A tyrosine on a target loop sits where the two chains of an antibody Fv meet, hydrogen-bonded to both in the starting design. It belongs to a bacterial gamma-butyrobetaine hydroxylase-like N-terminal domain-containing protein. All structures here are modelled, and all binding effects are computed from them rather than measured.

Target: MSQNSLFRPVKVQLLPESIIIQWDDGLISSYDHRYLRLNCRCAVCVGEWPSRREIDESTVPEDVYALEYTTVGQYALQFLWSDVHYTGIYTYELLRKLSTRT

Starting design: VH: QVQLVQSGAEVKKPGASVKVSCKGSGYNFETNFLHWVRQAPGQRLEWIGEIYPKYSLKKYNQKFKGRVTLTVDISASTAYMELSSLRSEDTAVYYCARPKEGNLLSTALEIWGQGTLVTVSS VL: DVVMTQSPLSLPVTPGEPASISCRSSQSLVDELGKNHLNWYLQKPGQSPQLLIYGGSNRASGVPDRFSGSGSGTDFTLKISRVEAEDVGVYYCMQHLYYPGTFGQGTKVEIK

Backbone model:
């Protein structure tokens, strides 16, 4: 009994300066590579529930960038980062929230 | 047929280095992580590090920091693990292993090499 | 480092009987999507390890259905519904959600 109630990406581009997502409602989101990397919510970056914390920005290289991505089910993206980090799951809901307009 | 074939056994003196090779076949070598794991006699398995060949991305167990180097030769579909400043405690069987294909979330090591015994003795 | 603790460390079994192995981790192995990051391996005498279970409960390709994995978070169990002679060896649980990846001590399963 599940439904697709969230917007889905129709195109994902890993450009040198940014990550671009075109959504099925026509929105285009642009993310700085390091900004998106710093918003990783995996347990490695922010700890486990209930003791979640802010990521230590000093552990993330200034020049970090996304090398590859893959889809997870119909609800998320996963990136391979240049600092050899890949445990982060970015739900489409999270990616929409991190898009700076709403 | 997916295979990982490793170089033969080595006997080394303390302070020397060893370089173990791992040749992959039957899969896309360059777009899959390759892991290194060792097992000293009577001990548990111990993760050494990983390499992603396409970008030469490497992560090492901090226990081995400064002594281990992972490299690849993509044209030969071969990975190398070099361990320097050898001690008697480094006597172990060294394995290469590849995780399940096509899933960045998966760290389940599905394909294993046959192992390479490295003996460090005076 | 995440400490993986197995129980028992030695498990003599009679063929045809069930067997159960416990694995406990010092940190939760569940991710933010509810997926468990716990793998089980069997190392038969003189062989390389082989993957049995991944993600806590998924059987690897070619693994008989007498093997099952269960548990979540910090407590995981591997069960063999009917042990066969070919199942002897050392069983390891492993996590690689956190760096470095870490293995349990091993559980030696042998025929009594």
């Amino acid at each position: 009994m599940s439904q697709n109630s969230l917007f889905r990406p129709v195109k994902v581009q890993l450009l040198p300066e940014s990550i671009i997502i075109q959504w099925d409602d026509g929105l285009i989101s642009s993310y700085d590579h390091r900004y998106l990397r710093l918003n990783c919510r995996c347990a490695v970056c922010v700890g486990e529930w209930p003791s979640r914390r802010e990521i230590d920005e000093s552990t993330v290289p200034e020049d970090v960038y996304a090398l590859e991505y893959t889809t997870v089910g119909q609800y998320a993206l996963q990136f391979l980062w240049s600092d050899v980090h890949y445990t982060g799951i970015y739900t489409y809901e999270l990616l929409r929230k991190l898009s700076t307009r709403t | 047929q997916v295979q990982l074939v490793q170089s033969g056994a080595e006997v080394k003196k303390p302070g020397a280095s060893v370089k173990v090779s791992c040749k992959g076949s039957g899969y896309n070598f360059e777009t899959n992580f390759l892991h290194w794991v060792r097992q000293a006699p009577g001990q548990r398995l111990e993760w050494i590090g990983e390499i992603y060949p396409k970008y030469s991305l490497k992560k090492y167990n901090q226990k081995f920091k400064g002594r281990v180097t992972l490299t690849v030769d993509i044209s030969a579909s071969t990975a190398y693990m070099e361990l320097s400043s050898l001690r008697s405690e480094d006597t172990a069987v060294y394995y290469c292993a590849r995780p399940k294909e096509g899933n960045l979330l998966s760290t389940a090591l599905e394909i294993w090499g046959q192992g390479t015994l490295v003996t460090v003795s005076s | 480092d995440v400490v993986m603790t197995q129980s028992p460390l030695s498990l003599p079994v009679t063929p045809g009987e069930p067997a159960s192995i416990s694995c406990r981790s010092s940190q939760s192995l569940v991710d933010e999507l509810g997926k468990n990051h716990l793998n089980w391996y069997l190392q038969k005498p003189g062989q390389s390890p082989q993957l049995l279970i991944y993600g806590g409960s998924n059987r690897a390709s070619g693994v008989p259905d007498r093997f099952s994995g269960s548990g979540s978070g910090t407590d995981f169990t591997l069960k063999i519904s009917r042990v066969e002679a070919e199942d002897v060896g050392v069983y390891y649980c492993m996590q690689h959600l956190y760096y470095p990846g870490t293995f349990g001590q091993g559980t030696k399963v042998e025929i009594k």

Binder residues are marked HC (heavy chain) or LC (light chain), and unmarked residues are the target's. Numbering is sequential along each chain.

## Mutant 1: Two isoleucines

HC Lys59 rests against Val84, and LC Glu32 hydrogen-bonds to the Ile89 backbone. Which way, if any, would HC Lys59Ile/LC Glu32Ile move predicted binding?

Result: Sharply downward. No reliable pose emerges, though isoleucine's inability to form a side-chain hydrogen bond may contribute.

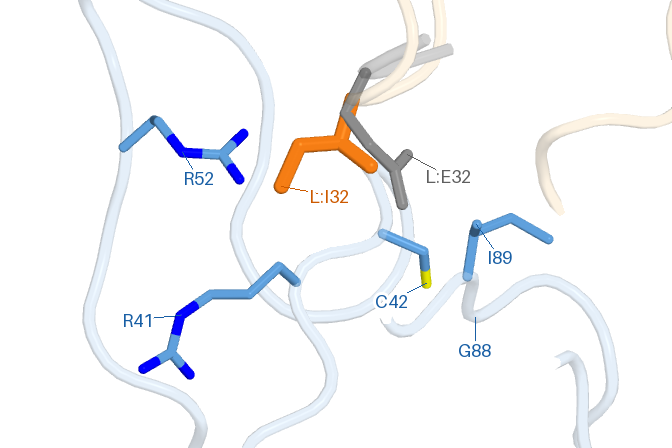
LC Glu32Ile near Arg41, Cys42 and Ile89, with the old side chain gray, the new one orange and target residues blue. Each close-up shows one of several predicted models, with close polar atoms joined by dashes; the discussion ignores those that don't recur across predictions.

## Mutant 2: Two light-chain loops

LC Val30 has no stable contact, while LC Tyr99 hydrogen-bonds to Tyr86. Should we expect LC Val30Leu/LC Tyr99Ser to bind worse than the start?

Result: No, it is predicted to bind better, and both replacements carry forward. LC Leu30 grazes Ala43 and Glu48, LC Ser99 lets go of Tyr86, and HC Leu104 loses its packing against Thr70. These contacts do not explain the gain.

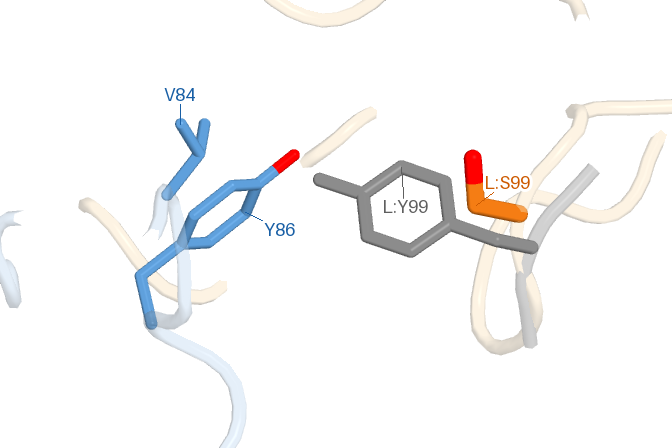
LC Tyr99Ser beside Val84 and Tyr86.

## Mutant 3: Proline in CDR-H2

HC Tyr55 packs against and hydrogen-bonds to Leu67 and Glu68; LC Leu29 has no lasting contact. With HC Tyr55Pro/LC Leu29Lys, would predicted binding suffer?

Result: Yes, it would. HC Pro55 keeps only the Leu67 packing, and the HC Lys54 salt bridge to Glu68 disappears. A looser hold on Glu68 is the likely cost.

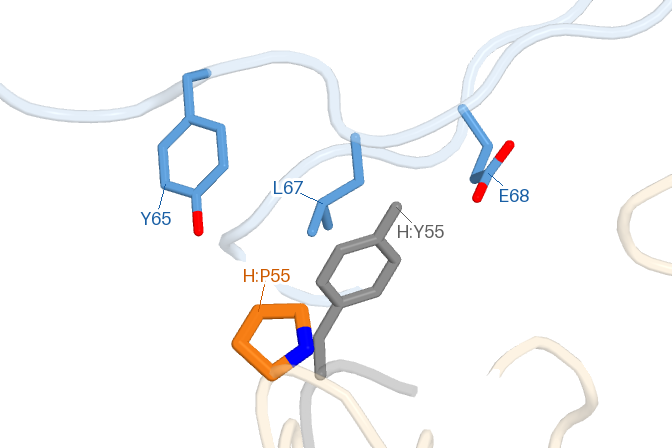
HC Tyr55Pro beside Leu67 and Glu68.

## Mutant 4: Aspartate and tyrosine

HC Ser56 has no regular target partner, and LC Leu97 leans on Val44. Is HC Ser56Asp/LC Leu97Tyr a predicted improvement over the best design so far?

Result: Yes, a large one, and both replacements stay. LC Tyr97 hydrogen-bonds to the Ala43 backbone and covers Ala43, Val44 and Thr87. HC Asp56 gains no stable contact, so the tyrosine is the likelier cause, though it is not tested alone.

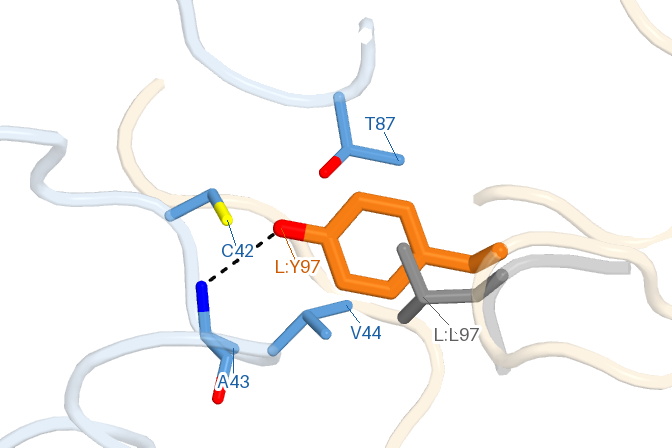
LC Leu97Tyr with Ala43, Val44 and Thr87.

## Mutant 5: Neighbouring rings

LC Tyr97 bonds to Ala43, and LC Tyr98 lies against Val44. True or false: LC Tyr97Phe/LC Tyr98Gly is predicted to bind less tightly than the best design so far.

Result: True, much less tightly. Both new residues only skim the target. Losing a hydroxyl and the adjacent ring probably unseats this loop.

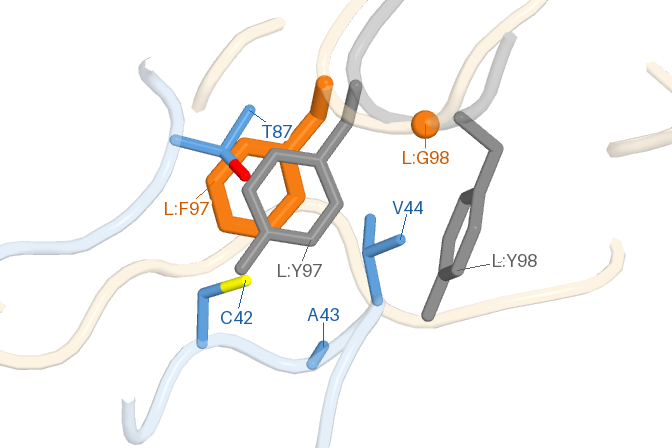
LC Tyr97Phe/LC Tyr98Gly near Ala43, Val44 and Thr87.

## Mutant 6: Moving a tyrosine

HC Tyr55 holds Leu67 and Glu68, while HC Leu57 nestles among Leu67, Leu80, Ser82 and Val84. Where would HC Tyr55Ala/HC Leu57Tyr take predicted binding?

Result: Far downward. Without a dependable pose, lost hydrogen bonds and crowding by the new ring are only guesses.

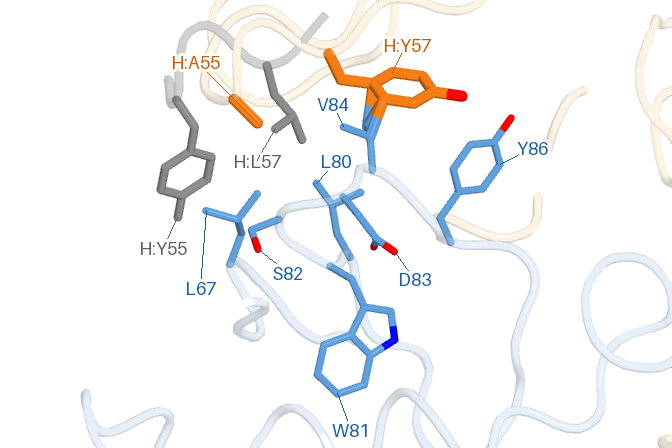
HC Tyr55Ala/HC Leu57Tyr with Leu67, Leu80, Ser82 and Val84.

## Mutant 7: Both CDR1 loops

HC Thr31 has no stable contact, LC Glu32 touches Cys42 and bonds to Ile89, and LC Leu33 meets Tyr75 and Ile89. Should HC Thr31Lys/LC Glu32Ala/LC Leu33Ile be expected to bind worse?

Result: Yes, worse than the best design so far. LC Ile33 keeps both partners, but neither HC Lys31 nor LC Ala32 engages the target. The missing glutamate contacts probably matter most.

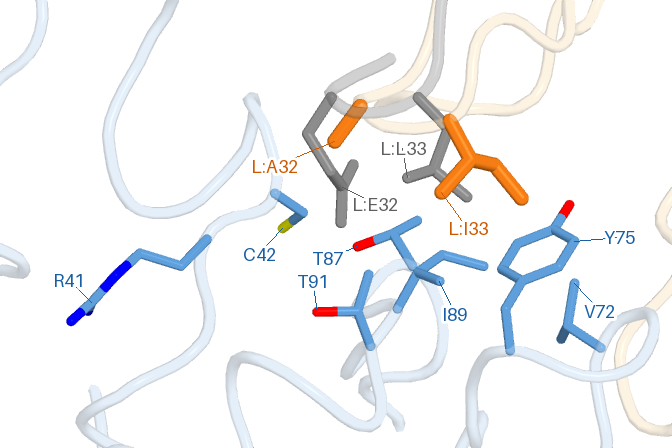
LC Glu32Ala/LC Leu33Ile near Cys42, Tyr75 and Ile89.

## Mutant 8: Larger hydrophobes

HC Thr107 sits against Tyr86, and LC Leu30 brushes Glu48. Would modelled binding suffer with HC Thr107Ile/LC Leu30Phe?

Result: No, it holds about steady, and neither replacement is kept. HC Ile107 still meets Tyr86 and LC Phe30 stays peripheral, so the extra bulk apparently adds little.

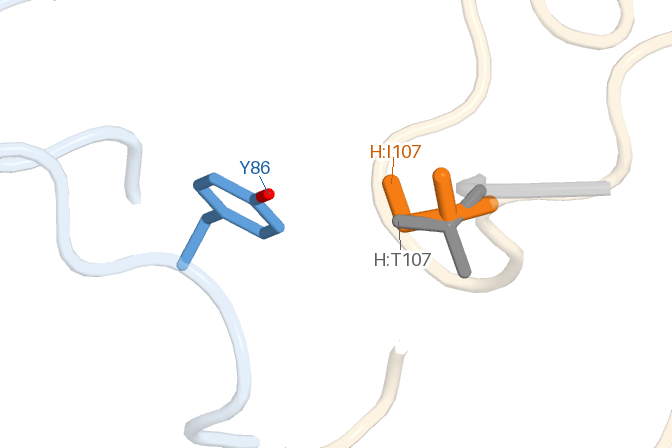
HC Thr107Ile beside Tyr86.

## Mutant 9: A shorter acid

LC Glu32 and LC Tyr97 bond to the backbones of Ile89 and Ala43, respectively. Does LC Glu32Asp/LC Tyr97Leu improve predicted binding?

Result: No, it is a big step backward. LC Asp32 forms a salt bridge with Arg52 instead, and LC Leu97 touches Val44 and Thr87. The new charge pair seems a poor trade for two backbone hydrogen bonds.

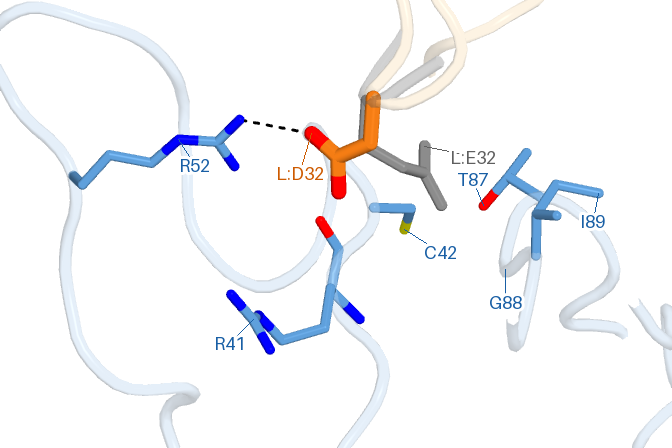
LC Glu32Asp with Cys42, Arg52 and Ile89.

## Mutant 10: Glycine and leucine

The same two residues, bonded to Ile89 and Ala43, change again. True or false: LC Glu32Gly/LC Tyr97Leu weakens predicted binding.

Result: True, by a wide margin. LC Gly32 holds nothing, and LC Leu97 meets only Thr87, again suggesting that the lost bonds and packing matter.

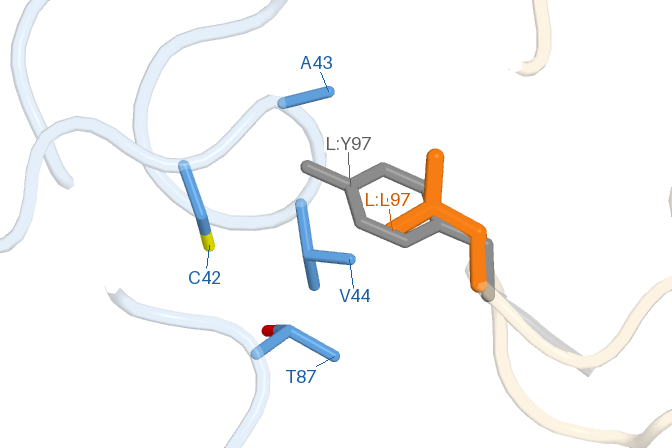
LC Tyr97Leu near Ala43, Val44 and Thr87.

## Mutant 11: Rearranging charges

HC Tyr52 bonds to Glu68 and touches Leu80, HC Lys58 grazes Val84, and LC Tyr97 covers Ala43, Val44 and Thr87. Which way, if any, would HC Tyr52Arg/HC Lys58Met/LC Tyr97Glu shift computed binding?

Result: Steeply downward. HC Arg52 gains a Glu68 salt bridge as HC Lys54 loses its own, and HC Met58 stays marginal. LC Glu97 scarcely reaches the target, and its charge probably suits this largely nonpolar patch poorly.

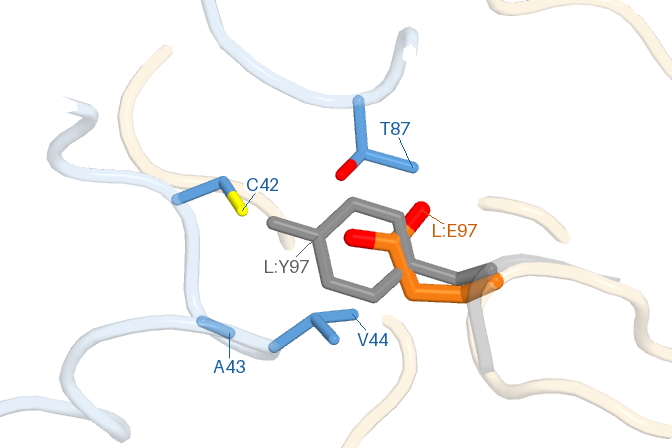
LC Tyr97Glu with Ala43, Val44 and Thr87.

## Mutant 12: Three polar replacements

HC Glu50 hydrogen-bonds to Tyr86, the HC Leu105 backbone bonds to Gln78, and LC Leu30 skims Glu48. Should we expect weaker binding from HC Glu50Asp/HC Leu105Arg/LC Leu30Asn?

Result: Yes, the prediction is far worse. HC Arg105 keeps the backbone bond and adds packing, while LC Asn30 stays peripheral. HC Asp50 loses Tyr86, plausibly because it is one carbon too short.

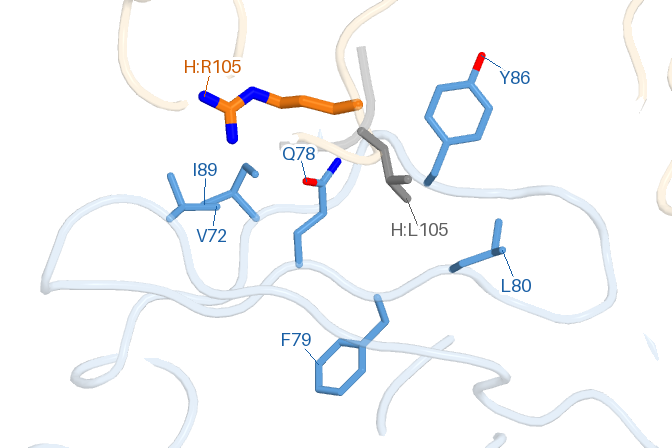
HC Leu105Arg near Gln78, Tyr86 and Ile89.

## Mutant 13: Three heavy-chain loops

HC Thr31 lacks a steady partner, HC Tyr52 bonds to Glu68 and touches Leu80, and HC Leu104 brushes Thr70 and Gln78. Is HC Thr31Lys/HC Tyr52Phe/HC Leu104Pro a predicted improvement?

Result: Yes, and all three carry forward. HC Lys31 forms a salt bridge with Glu68, HC Phe52 retains the ring's packing, and HC Pro104 grazes Thr70. Elsewhere, LC Lys35 gains a bond to Tyr75, while HC Leu105 loses its Gln78 bond. The bridge may help, but the same lysine forms none in mutant 7, so context seems to matter.

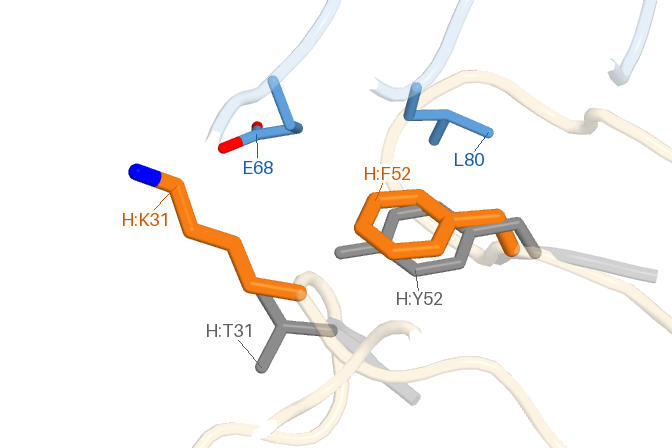
HC Thr31Lys/HC Tyr52Phe beside Glu68 and Leu80.

## Mutant 14: Across the interface

HC Phe52 touches Glu68 and Leu80, LC Leu33 meets Tyr75 and Ile89, and LC Tyr98 rests on Val44. True or false: HC Phe52Arg/LC Leu33Val/LC Tyr98Phe loosens predicted binding.

Result: False; it is roughly equal, and the mutant is not kept. Both light-chain replacements preserve their packing. HC Arg52 again takes over the Glu68 salt bridge from HC Lys54, perhaps an even exchange.

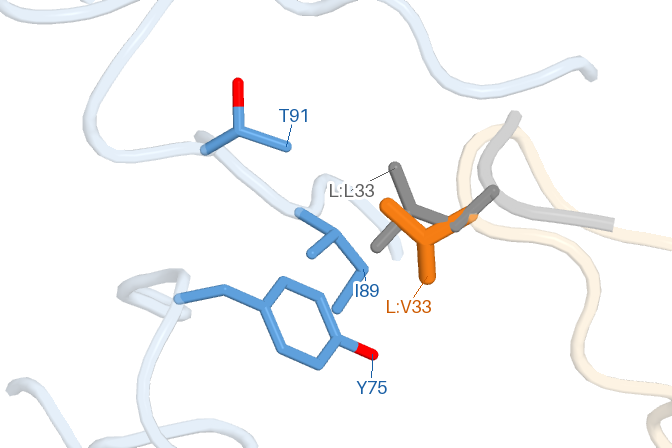
LC Leu33Val with Tyr75, Ile89 and Thr91.

## Mutant 15: One larger, two smaller

HC Leu105 touches Thr70, Gln78, Leu80 and Tyr86. LC Leu30 skims Ala43 and Glu48, and LC Glu32 engages Arg41, Cys42 and Ile89. Would predicted binding suffer with HC Leu105Phe/LC Leu30Val/LC Glu32Gly?

Result: Yes, it would. HC Phe105 reaches more target residues, but both light-chain positions disengage. The added packing apparently cannot make up for them.

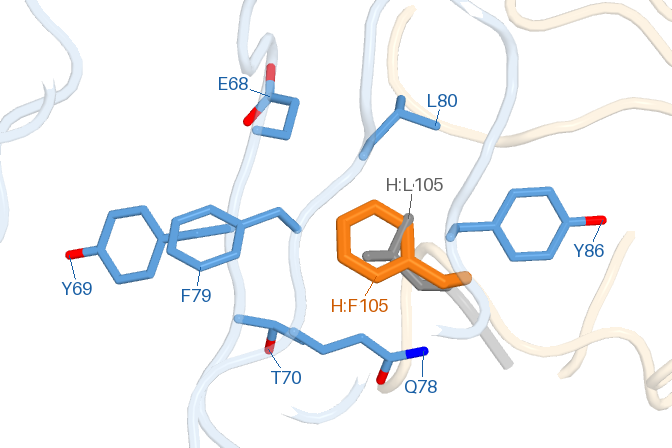
HC Leu105Phe among Glu68, Thr70, Gln78, Leu80 and Tyr86.

## Mutant 16: Around Leu80

HC Phe33 lies against Leu80 and Tyr86, and HC Leu57 contacts Leu67, Leu80, Ser82 and Val84. In what direction, if any, would HC Phe33His/HC Leu57Val move predicted binding?

Result: Far downward. HC His33 keeps both partners but is more polar, while the shorter HC Val57 loses Leu80 and Ser82. Poorer hydrophobic cover for Leu80 is a plausible cause.

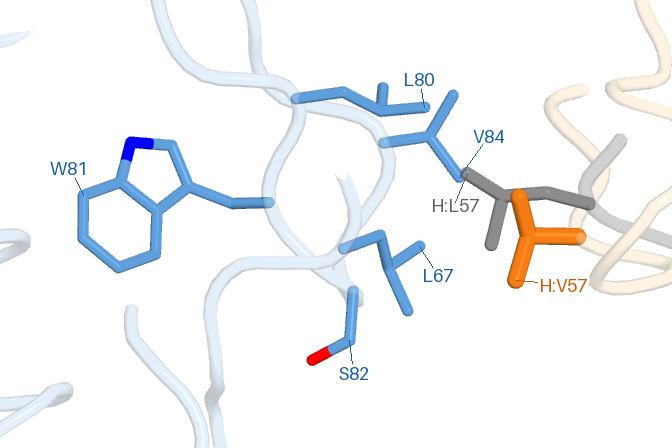
HC Leu57Val with Leu67, Leu80, Ser82 and Val84.

## What the target wants

The best design overall is mutant 13, predicted to bind far better than the start. It carries HC Thr31Lys/Tyr52Phe/Ser56Asp/Leu104Pro and LC Val30Leu/Leu97Tyr/Tyr99Ser.

Final design: VH: QVQLVQSGAEVKKPGASVKVSCKGSGYNFEKNFLHWVRQAPGQRLEWIGEIFPKYDLKKYNQKFKGRVTLTVDISASTAYMELSSLRSEDTAVYYCARPKEGNPLSTALEIWGQGTLVTVSS VL: DVVMTQSPLSLPVTPGEPASISCRSSQSLLDELGKNHLNWYLQKPGQSPQLLIYGGSNRASGVPDRFSGSGSGTDFTLKISRVEAEDVGVYYCMQHYYSPGTFGQGTKVEIK

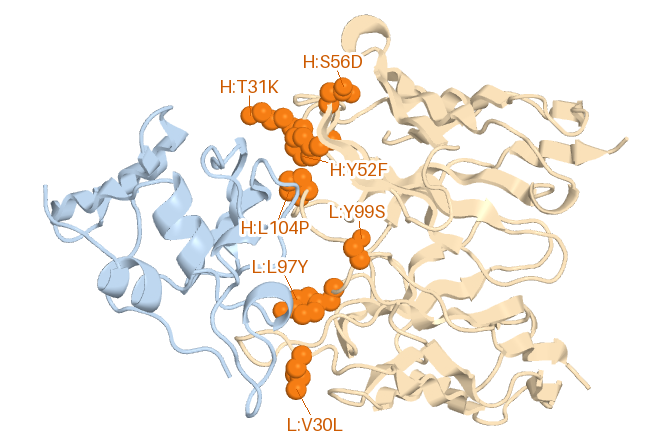
The final complex, with the target pale blue, the binder pale orange and side chains that differ from the start as orange spheres.

Every mutant combines replacements, so lessons about single positions are inferences. On the light chain, the predictions favor side chains that both pack and hydrogen-bond to the target's backbone: LC Tyr97 at Ala43 and LC Glu32 at Ile89. Nearby, they accept leucine or valine at LC 33 and tyrosine or phenylalanine at LC 98.

On the heavy chain, they favor hydrophobic cover for Leu80 from HC Phe33, HC Phe52, HC Leu57 and HC Leu105. They also favor surrounding Glu68 with HC Lys31, HC Lys54 and HC Tyr55, and keeping HC Glu50 to reach Tyr86.

The changes to avoid are those seen in mutants with weaker predicted binding: replacing LC Glu32, LC Tyr97 or HC Tyr55, shortening HC Glu50, or resizing HC Leu57. In these models, a new salt bridge or broader packing elsewhere does not repay such losses.